The target is a dTTP/UTP pyrophosphatase from Tissierellia, an enzyme that hydrolyses nucleoside triphosphates.

Target sequence: MIILGSSSPRRKDILDMMGVKFKVVKPIVDEDSIRAKFDIKNGNDKCELVKELSYSKLKSIEKDFSSDTILCADTLVFLGNEALGKPKDHEDAKRMLRELLGKTHEVITGFSIKRDGEVRTISVETKVKFRESSELISRLIEEYVESGESDGKAGAYGIQDSGALFVDSIDGDYYNVVGLPIDAVLGVLK

The site combined an exposed strand, available for backbone pairing, with neighbouring helices and loops bearing hydrophobic and charged side chains. The starting design was a 63-residue minibinder that met this surface with its second, third and fourth strands.

Starting binder sequence: SEREVLQEIIEKIEELIRAGEVVYAEIPIFRIPDGDNTVVFFIVKMKLSDGRTKVKVIIVTFN

Here is the predicted structure of the unmutated complex.
């Protein structure tokens, strides 16, 4: 039994697909306070931020589950050094999606696992290229955002739903883009 | 036709598998109406021998 310190439906789906038995616990972390401590200047800064977020999530719940294996994660989208979080509203979602068109962005997941008293924290990066702007893609963005599928997702899209239509290519780990890098997580758990 | 495009994609993937570069692939397909046309997205997801995943999206318009 794993304690999943995440309320992300996508991470629940990934663990289910992996055949892992788990219980969901919501971490209590002031993410804005943590992000405010970071001045993102390079890729190492990005990795350290997502690691700190995932680690802080684990620390927020570990005392309640002292004998359990605990998994926490955090996923951020970066265009250059700009972190693209969850959209504030539909206009913000459209802005984010349009900004990503024709460009390669980074999806970085940090995950922290406590097992047998030891905590390990790892980051995984995947590069995603969005297709070029066009009349069709602009229409699809409008429809995607108005449907509400962009809500609550870093970068305003999810690869598992029709957000896949914005993607030209991925280089890395597909499930990292979904929200949890399966191969890396399995490597720590075994 | 859509079937012919899919067959071409499959044949290319099979070449990569025989070359030892790709382990397996999945090809989700989305069909989007655009006026009198249908725009078909072939999302080619390939698991590489080095453990990485590569995705290539092929778009074709049909009347």
């Amino acid at each position: 039994m794993i304690i999943l310190g995440s309320s992300s439906p996508r991470r629940k789906d990934i663990l289910d697909m992996m055949g892992v038995k788990f219980k969901v616990v919501k971490p209590i972390v002031d993410e804005d306070s943590i992000r405010a401590k970071f001045d993102i200047k390079n890729g190492n800064d990005k990795c350290e931020l997502v690691k700190e977020l995932s680690y802080s999530k684990l620390k927020s719940i570990e005392k309640d589950f002292s004998s359990d294996t605990i998994l926490c994660a955090d996923t951020l989208v970066f265009l250059g050094n700009e972190a693209l979080g969850k959209p504030k509203d539909h206009e913000d979602a459209k802005r984010m999606l349009r900004e990503l068109l024709g460009k390669t962005h980074e999806v970085i997941t940090g995950f922290s696992i406590k097992r047998d008293g030891e905590v390990r924290t790892i980051s995984v990066e995947t590069k995603v290229k969005f297709r070029e702007s066009s009349e069709l893609i602009s229409r699809l963005i409008e429809e995607y955002v108005e449907s509400g599928e962009s809500d609550g997702k870093a970068g305003a899209y999810g690869i598992q739903d029709s957000g896949a239509l914005f993607v030209d290519s991925i280089d890395g780990d597909y499930y990292n883009v979904v929200g949890l890098p399966i191969d890396a997580v399995l490597g720590v758990l075994k | 036709s859509e079937r012919e495009v899919l067959q071409e994609i499959i044949e290319k993937i099979e070449e990569l598998i025989r070359a030892g570069e790709v382990v397996y692939a999945e090809i989700p397909i989305f069909r989007i109406p655009d006026g009198d046309n249908t725009v078909v997205f072939f999302i080619v997801k390939m698991k590489l021998s080095d453990g990485r995943t590569k995705v290539k999206v092929i778009i074709v318009t049909f009347n």

All structures and binding outcomes described here were computed, and none was measured in an experiment. Each round made one substitution in the reference, meaning the best binder so far.

## Round 1: F41E

F41E, in the binder's third strand, reduced predicted binding. The phenylalanine had rested against target L165, whereas the glutamate variant could not be placed reliably on the target. A charged group probably suited this hydrophobic surface poorly.

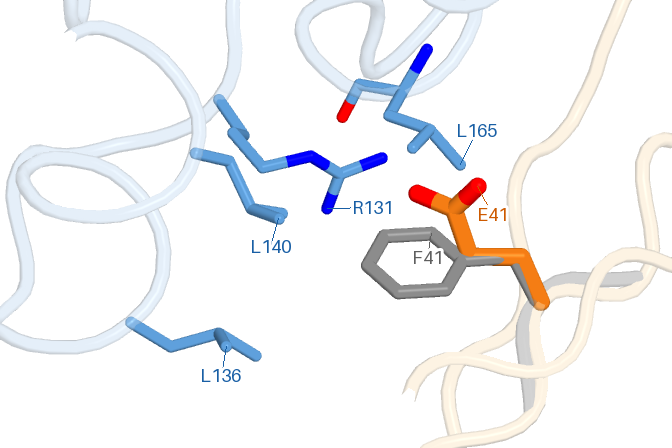
F41E overlaid on the reference pose, with the old side chain gray, the new one orange, and target R131, L136, L140 and L165 blue. The close-ups each come from a single predicted structure, whose polar contacts are dashed; only those that persist from model to model count as bonds in the text.

## Round 2: D34A

D34A, in the second strand, was predicted to weaken binding. The aspartate had formed a salt bridge with target R139, which alanine cannot make. That loss may have mattered, although the variant's binding mode was uncertain.

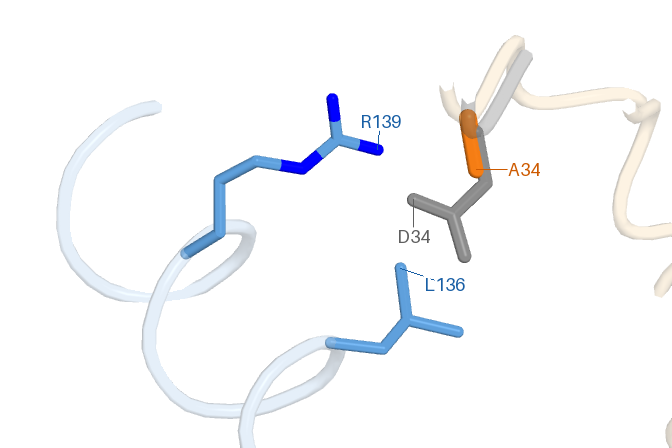
D34A with target L136 and R139.

## Round 3: I32A

With I32A, also in the second strand, predicted affinity was lower. Isoleucine had touched target L165, and shortening it presumably left that leucine less covered. No dependable arrangement of the complex emerged, and the starting design remained the reference.

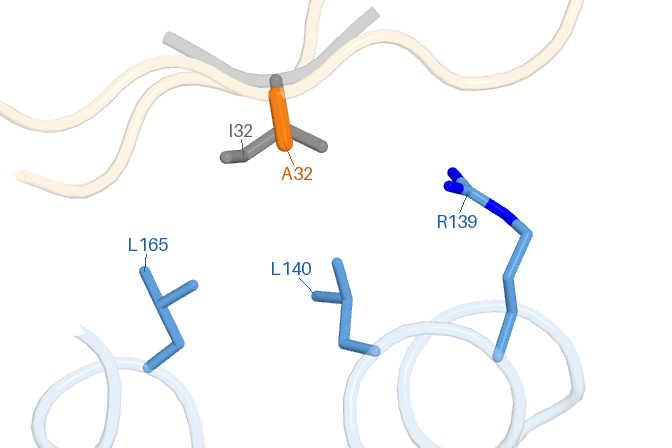
I32A with target R139, L140 and L165.

## Round 4: V55L

V55L, in the fourth strand, improved predicted binding. Valine had lain against target I170 and paired with its backbone. Leucine preserved both interactions and also reached target Y174, suggesting that the longer side chain filled hydrophobic space. This variant became the reference.

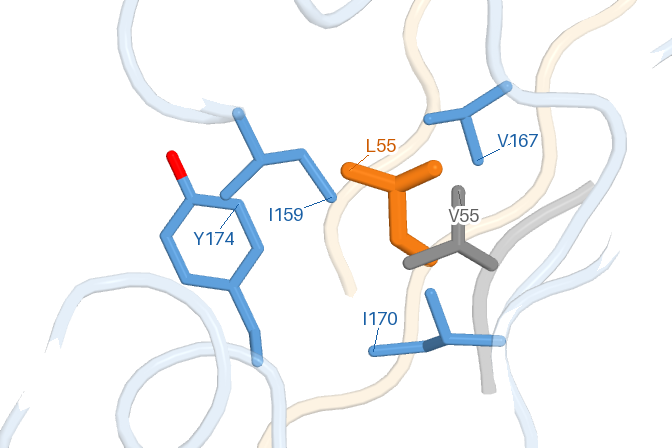
V55L with target I159, V167, I170 and Y174.

## Round 5: F41Q

The F41Q variant was predicted to bind far worse. In the reference, the ring sat against target L140 and L165; with glutamine, the complex could not be modelled with confidence. Since glutamine is neutral, the problem it shared with glutamate was probably the loss of a large nonpolar surface.

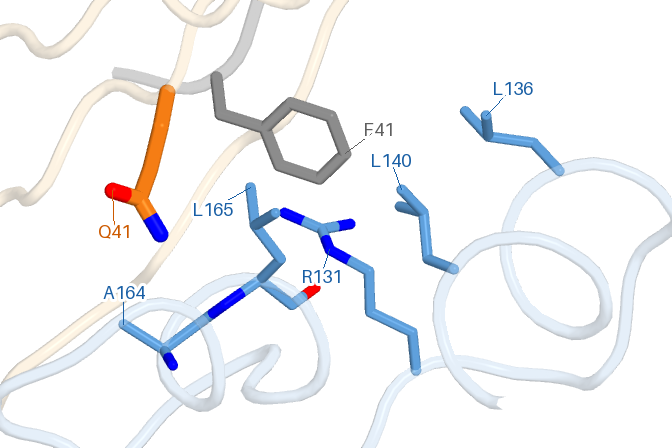
F41Q with target R131, L136, L140, A164 and L165.

## Round 6: L55Y

L55Y left predicted binding essentially unchanged. Tyrosine still touched target I170 and Y174, extended to I159, V167 and S169, and hydrogen-bonded to the backbone of A164. However, backbone pairing with I170 disappeared, as did the contact between binder V57 and target V167. Gains and losses may have cancelled, and leucine stayed.

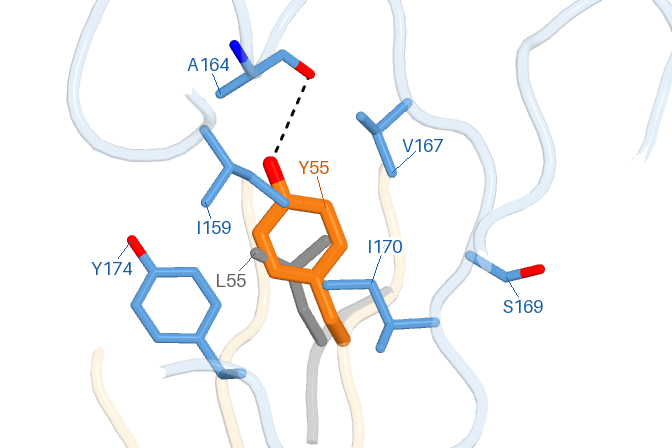
L55Y with target I159, A164, V167, S169, I170 and Y174.

## Round 7: K54G

K54G, in the fourth strand, was predicted to boost binding greatly. Lysine had only grazed target I170 and G172, and glycine merely brushed I170. The gains appeared next door: binder R52 hydrogen-bonded to the backbone of target G172 and leaned on D173, while the backbone of binder T53 bonded to target D173.

Removing the side chain, or freeing the backbone, may have let the strand settle against this target loop. K54G joined V55L in the reference.

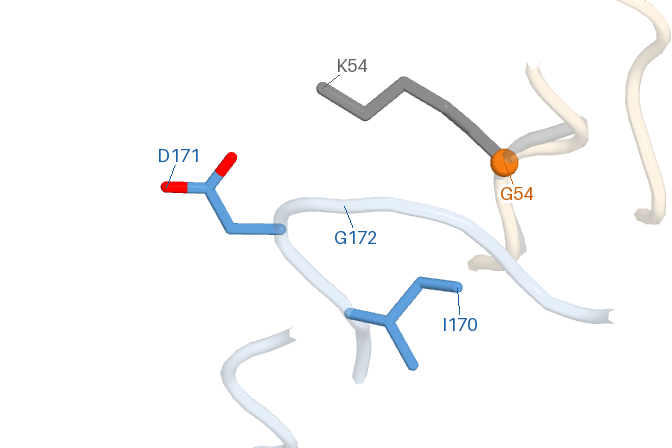
K54G with target I170, D171 and G172.

## Round 8: G51Y

Predicted affinity was lower with G51Y, in the fourth strand. Like glycine, tyrosine made only glancing contact with target D183, while binder R52 gained packing against target G172. These contacts did not explain the decline.

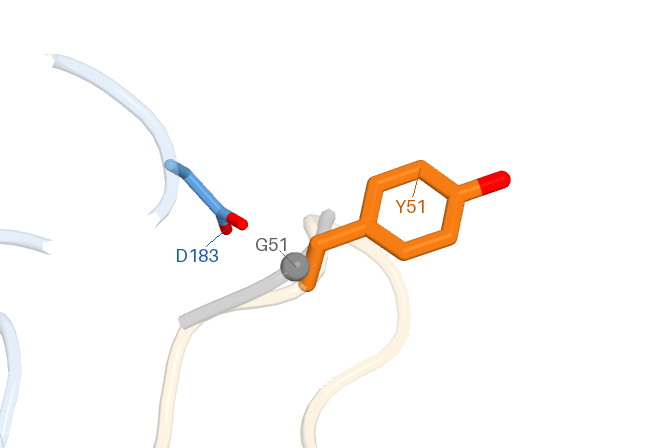
G51Y with target D183.

## Round 9: K56R

K56R, further along that strand, was predicted to diminish binding. Lysine had formed a salt bridge with target D168, but arginine only skimmed D168 and S169. The positive charge was conserved, so the pairing apparently depended on side-chain shape as well.

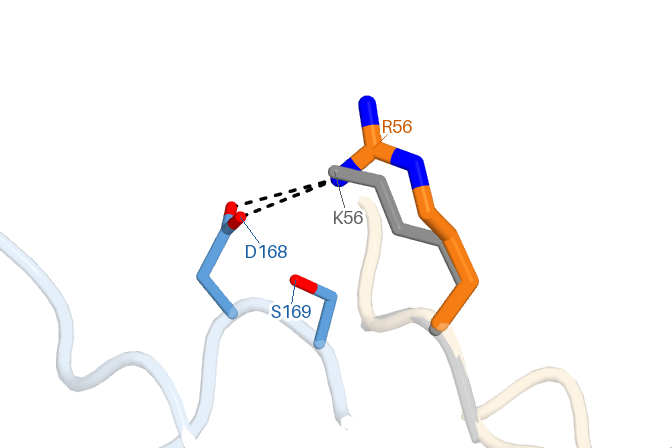
K56R with target D168 and S169.

## Round 10: L55R

L55R sharply reduced predicted binding. Leucine had nestled among target I159, I170 and Y174. Arginine reached target V167 and hydrogen-bonded to the backbones of A164 and V167, but gave up the Y174 contact and the backbone pairing with I170.

Packing shifted elsewhere, with some gains, while binder D34 lost its salt bridge to target R139 and binder R52 its bond to target G172. Placing a charge among hydrophobic residues probably cost more than the new contacts returned.

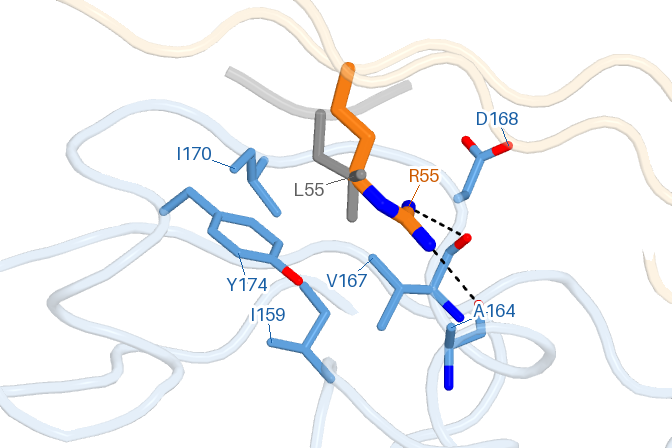
L55R with target I159, A164, V167, D168, I170 and Y174.

## Round 11: I59P

I59P, in the fourth strand, was predicted to strengthen binding. Proline lay against target R131, as isoleucine had. Elsewhere, binder F30 gained contact with target S162 and binder I32 with target L165, while the D34 salt bridge to target R139 and the F41 contact with target L140 were lost.

Proline restricts the backbone and may have adjusted how the sheet sat, although its own contacts offered no explanation. The substitution was carried forward.

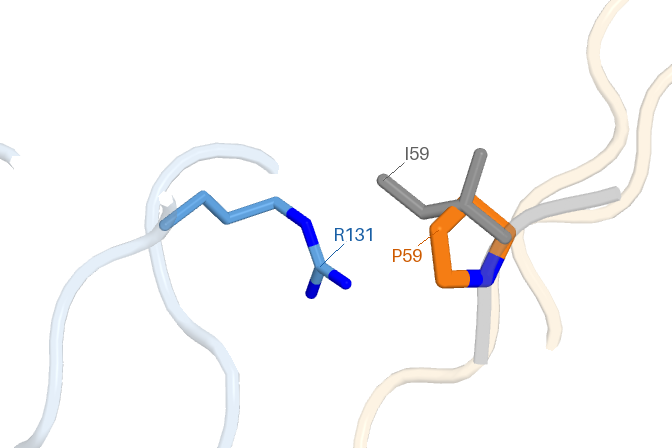
I59P with target R131.

## Round 12: L55F

With L55F, predicted affinity was much lower. Phenylalanine kept leucine's interactions and added target V167, but binder R52 and T53 lost the contacts with target G172 and D173 gained in round 7. The bulkier ring may have displaced the strand from that loop.

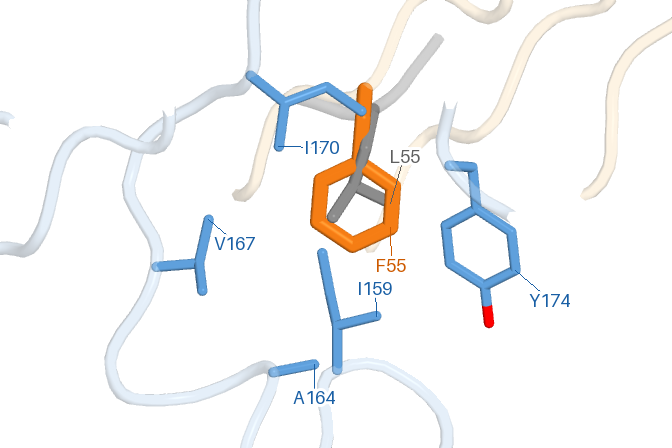
L55F with target I159, A164, V167, I170 and Y174.

## Round 13: L55Y

L55Y, now made alongside G54 and P59, was predicted to weaken binding greatly. Tyrosine kept leucine's interactions and added target V167, but sacrificed the same loop contacts as phenylalanine. New hydrogen bonds from binder T53 to target G172 and Y174, and a salt bridge from binder K47 to target D183, did not compensate.

The same substitution had been neutral in round 6. A plausible reading is that the earlier reference did not yet have those loop contacts to lose.

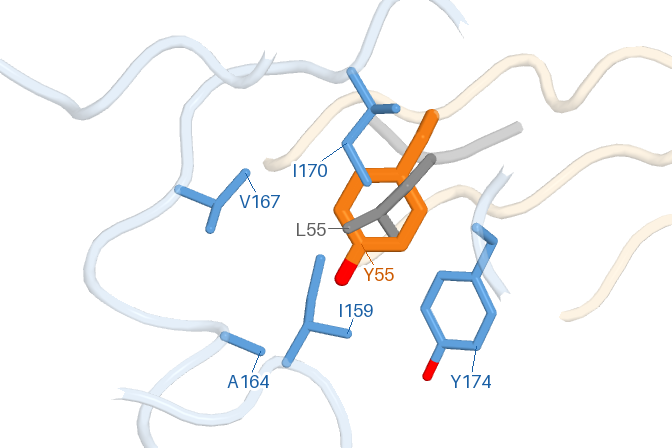
L55Y with target I159, A164, V167, I170 and Y174.

## Round 14: P59Y

The P59Y variant was predicted to bind worse. Tyrosine retained contact with target R131 and reached L136, while binder D34 and F41 left L136 and regained target R139 and L140, respectively. Binder F30 lost target S162. The ring may have competed for L136, partly reversing the arrangement seen with proline.

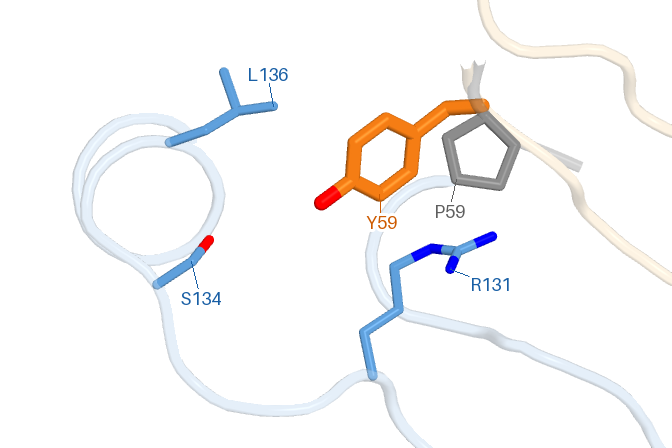
P59Y with target R131, S134 and L136.

## Round 15: L55V

L55V reduced predicted binding. Valine maintained backbone pairing with target I170 and still touched I170 and Y174, but fell short of I159. As round 4 had suggested, it seemed too small for the space.

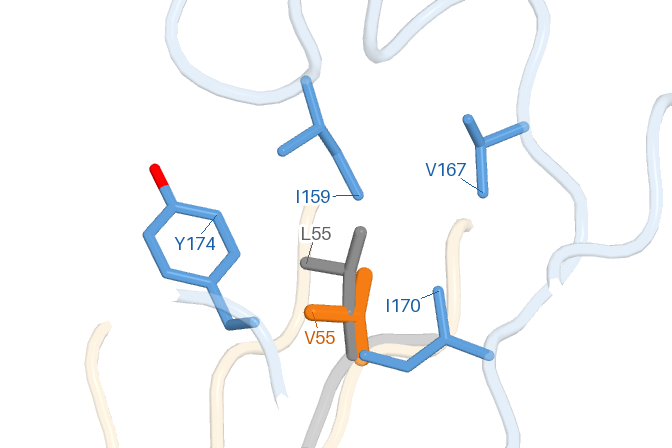
L55V with target I159, V167, I170 and Y174.

## The resulting design

The best design was the reference from round 11, carrying K54G/V55L/I59P. Its predicted affinity was far higher than that of the start, and its interface was modelled with confidence.

Final binder sequence: SEREVLQEIIEKIEELIRAGEVVYAEIPIFRIPDGDNTVVFFIVKMKLSDGRTGLKVIPVTFN

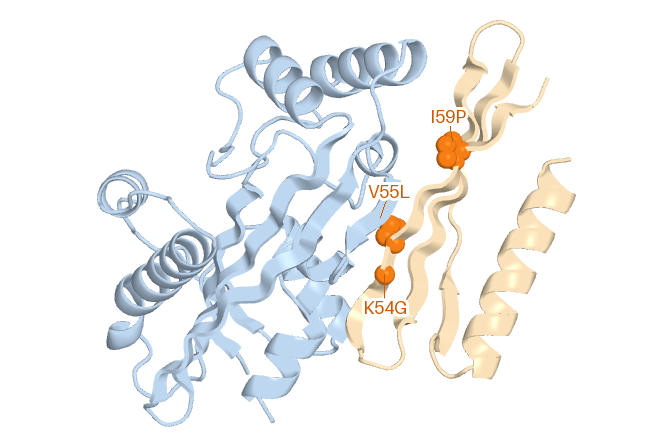
The final complex, with the target pale blue, the binder pale orange, and side chains that differ from the start as orange spheres.

## What the predictions favored

The predictions favored a fourth strand paired with the target backbone, joining binder T53, L55 and V57 to target Y174, I170 and D168, respectively. Binder position 55 called for a medium-sized aliphatic side chain: leucine outperformed valine and arginine, and aromatic rings were costly once G54 and P59 were present. Along the same strand, glycine was preferred to tyrosine at 51 and to lysine at 54, lysine to arginine at 56, and proline to isoleucine or tyrosine at 59.

Against the target helices, the predictions favored hydrophobic binder residues, with I32 and F41 covering target L165, and disfavored shortening the former or making the latter polar. Aspartate was preferred to alanine at binder position 34, although its salt bridge was absent from the final model. The changes to avoid included added bulk that gained local contacts while disturbing those of binder R52 and T53 with the target loop at G172 and D173.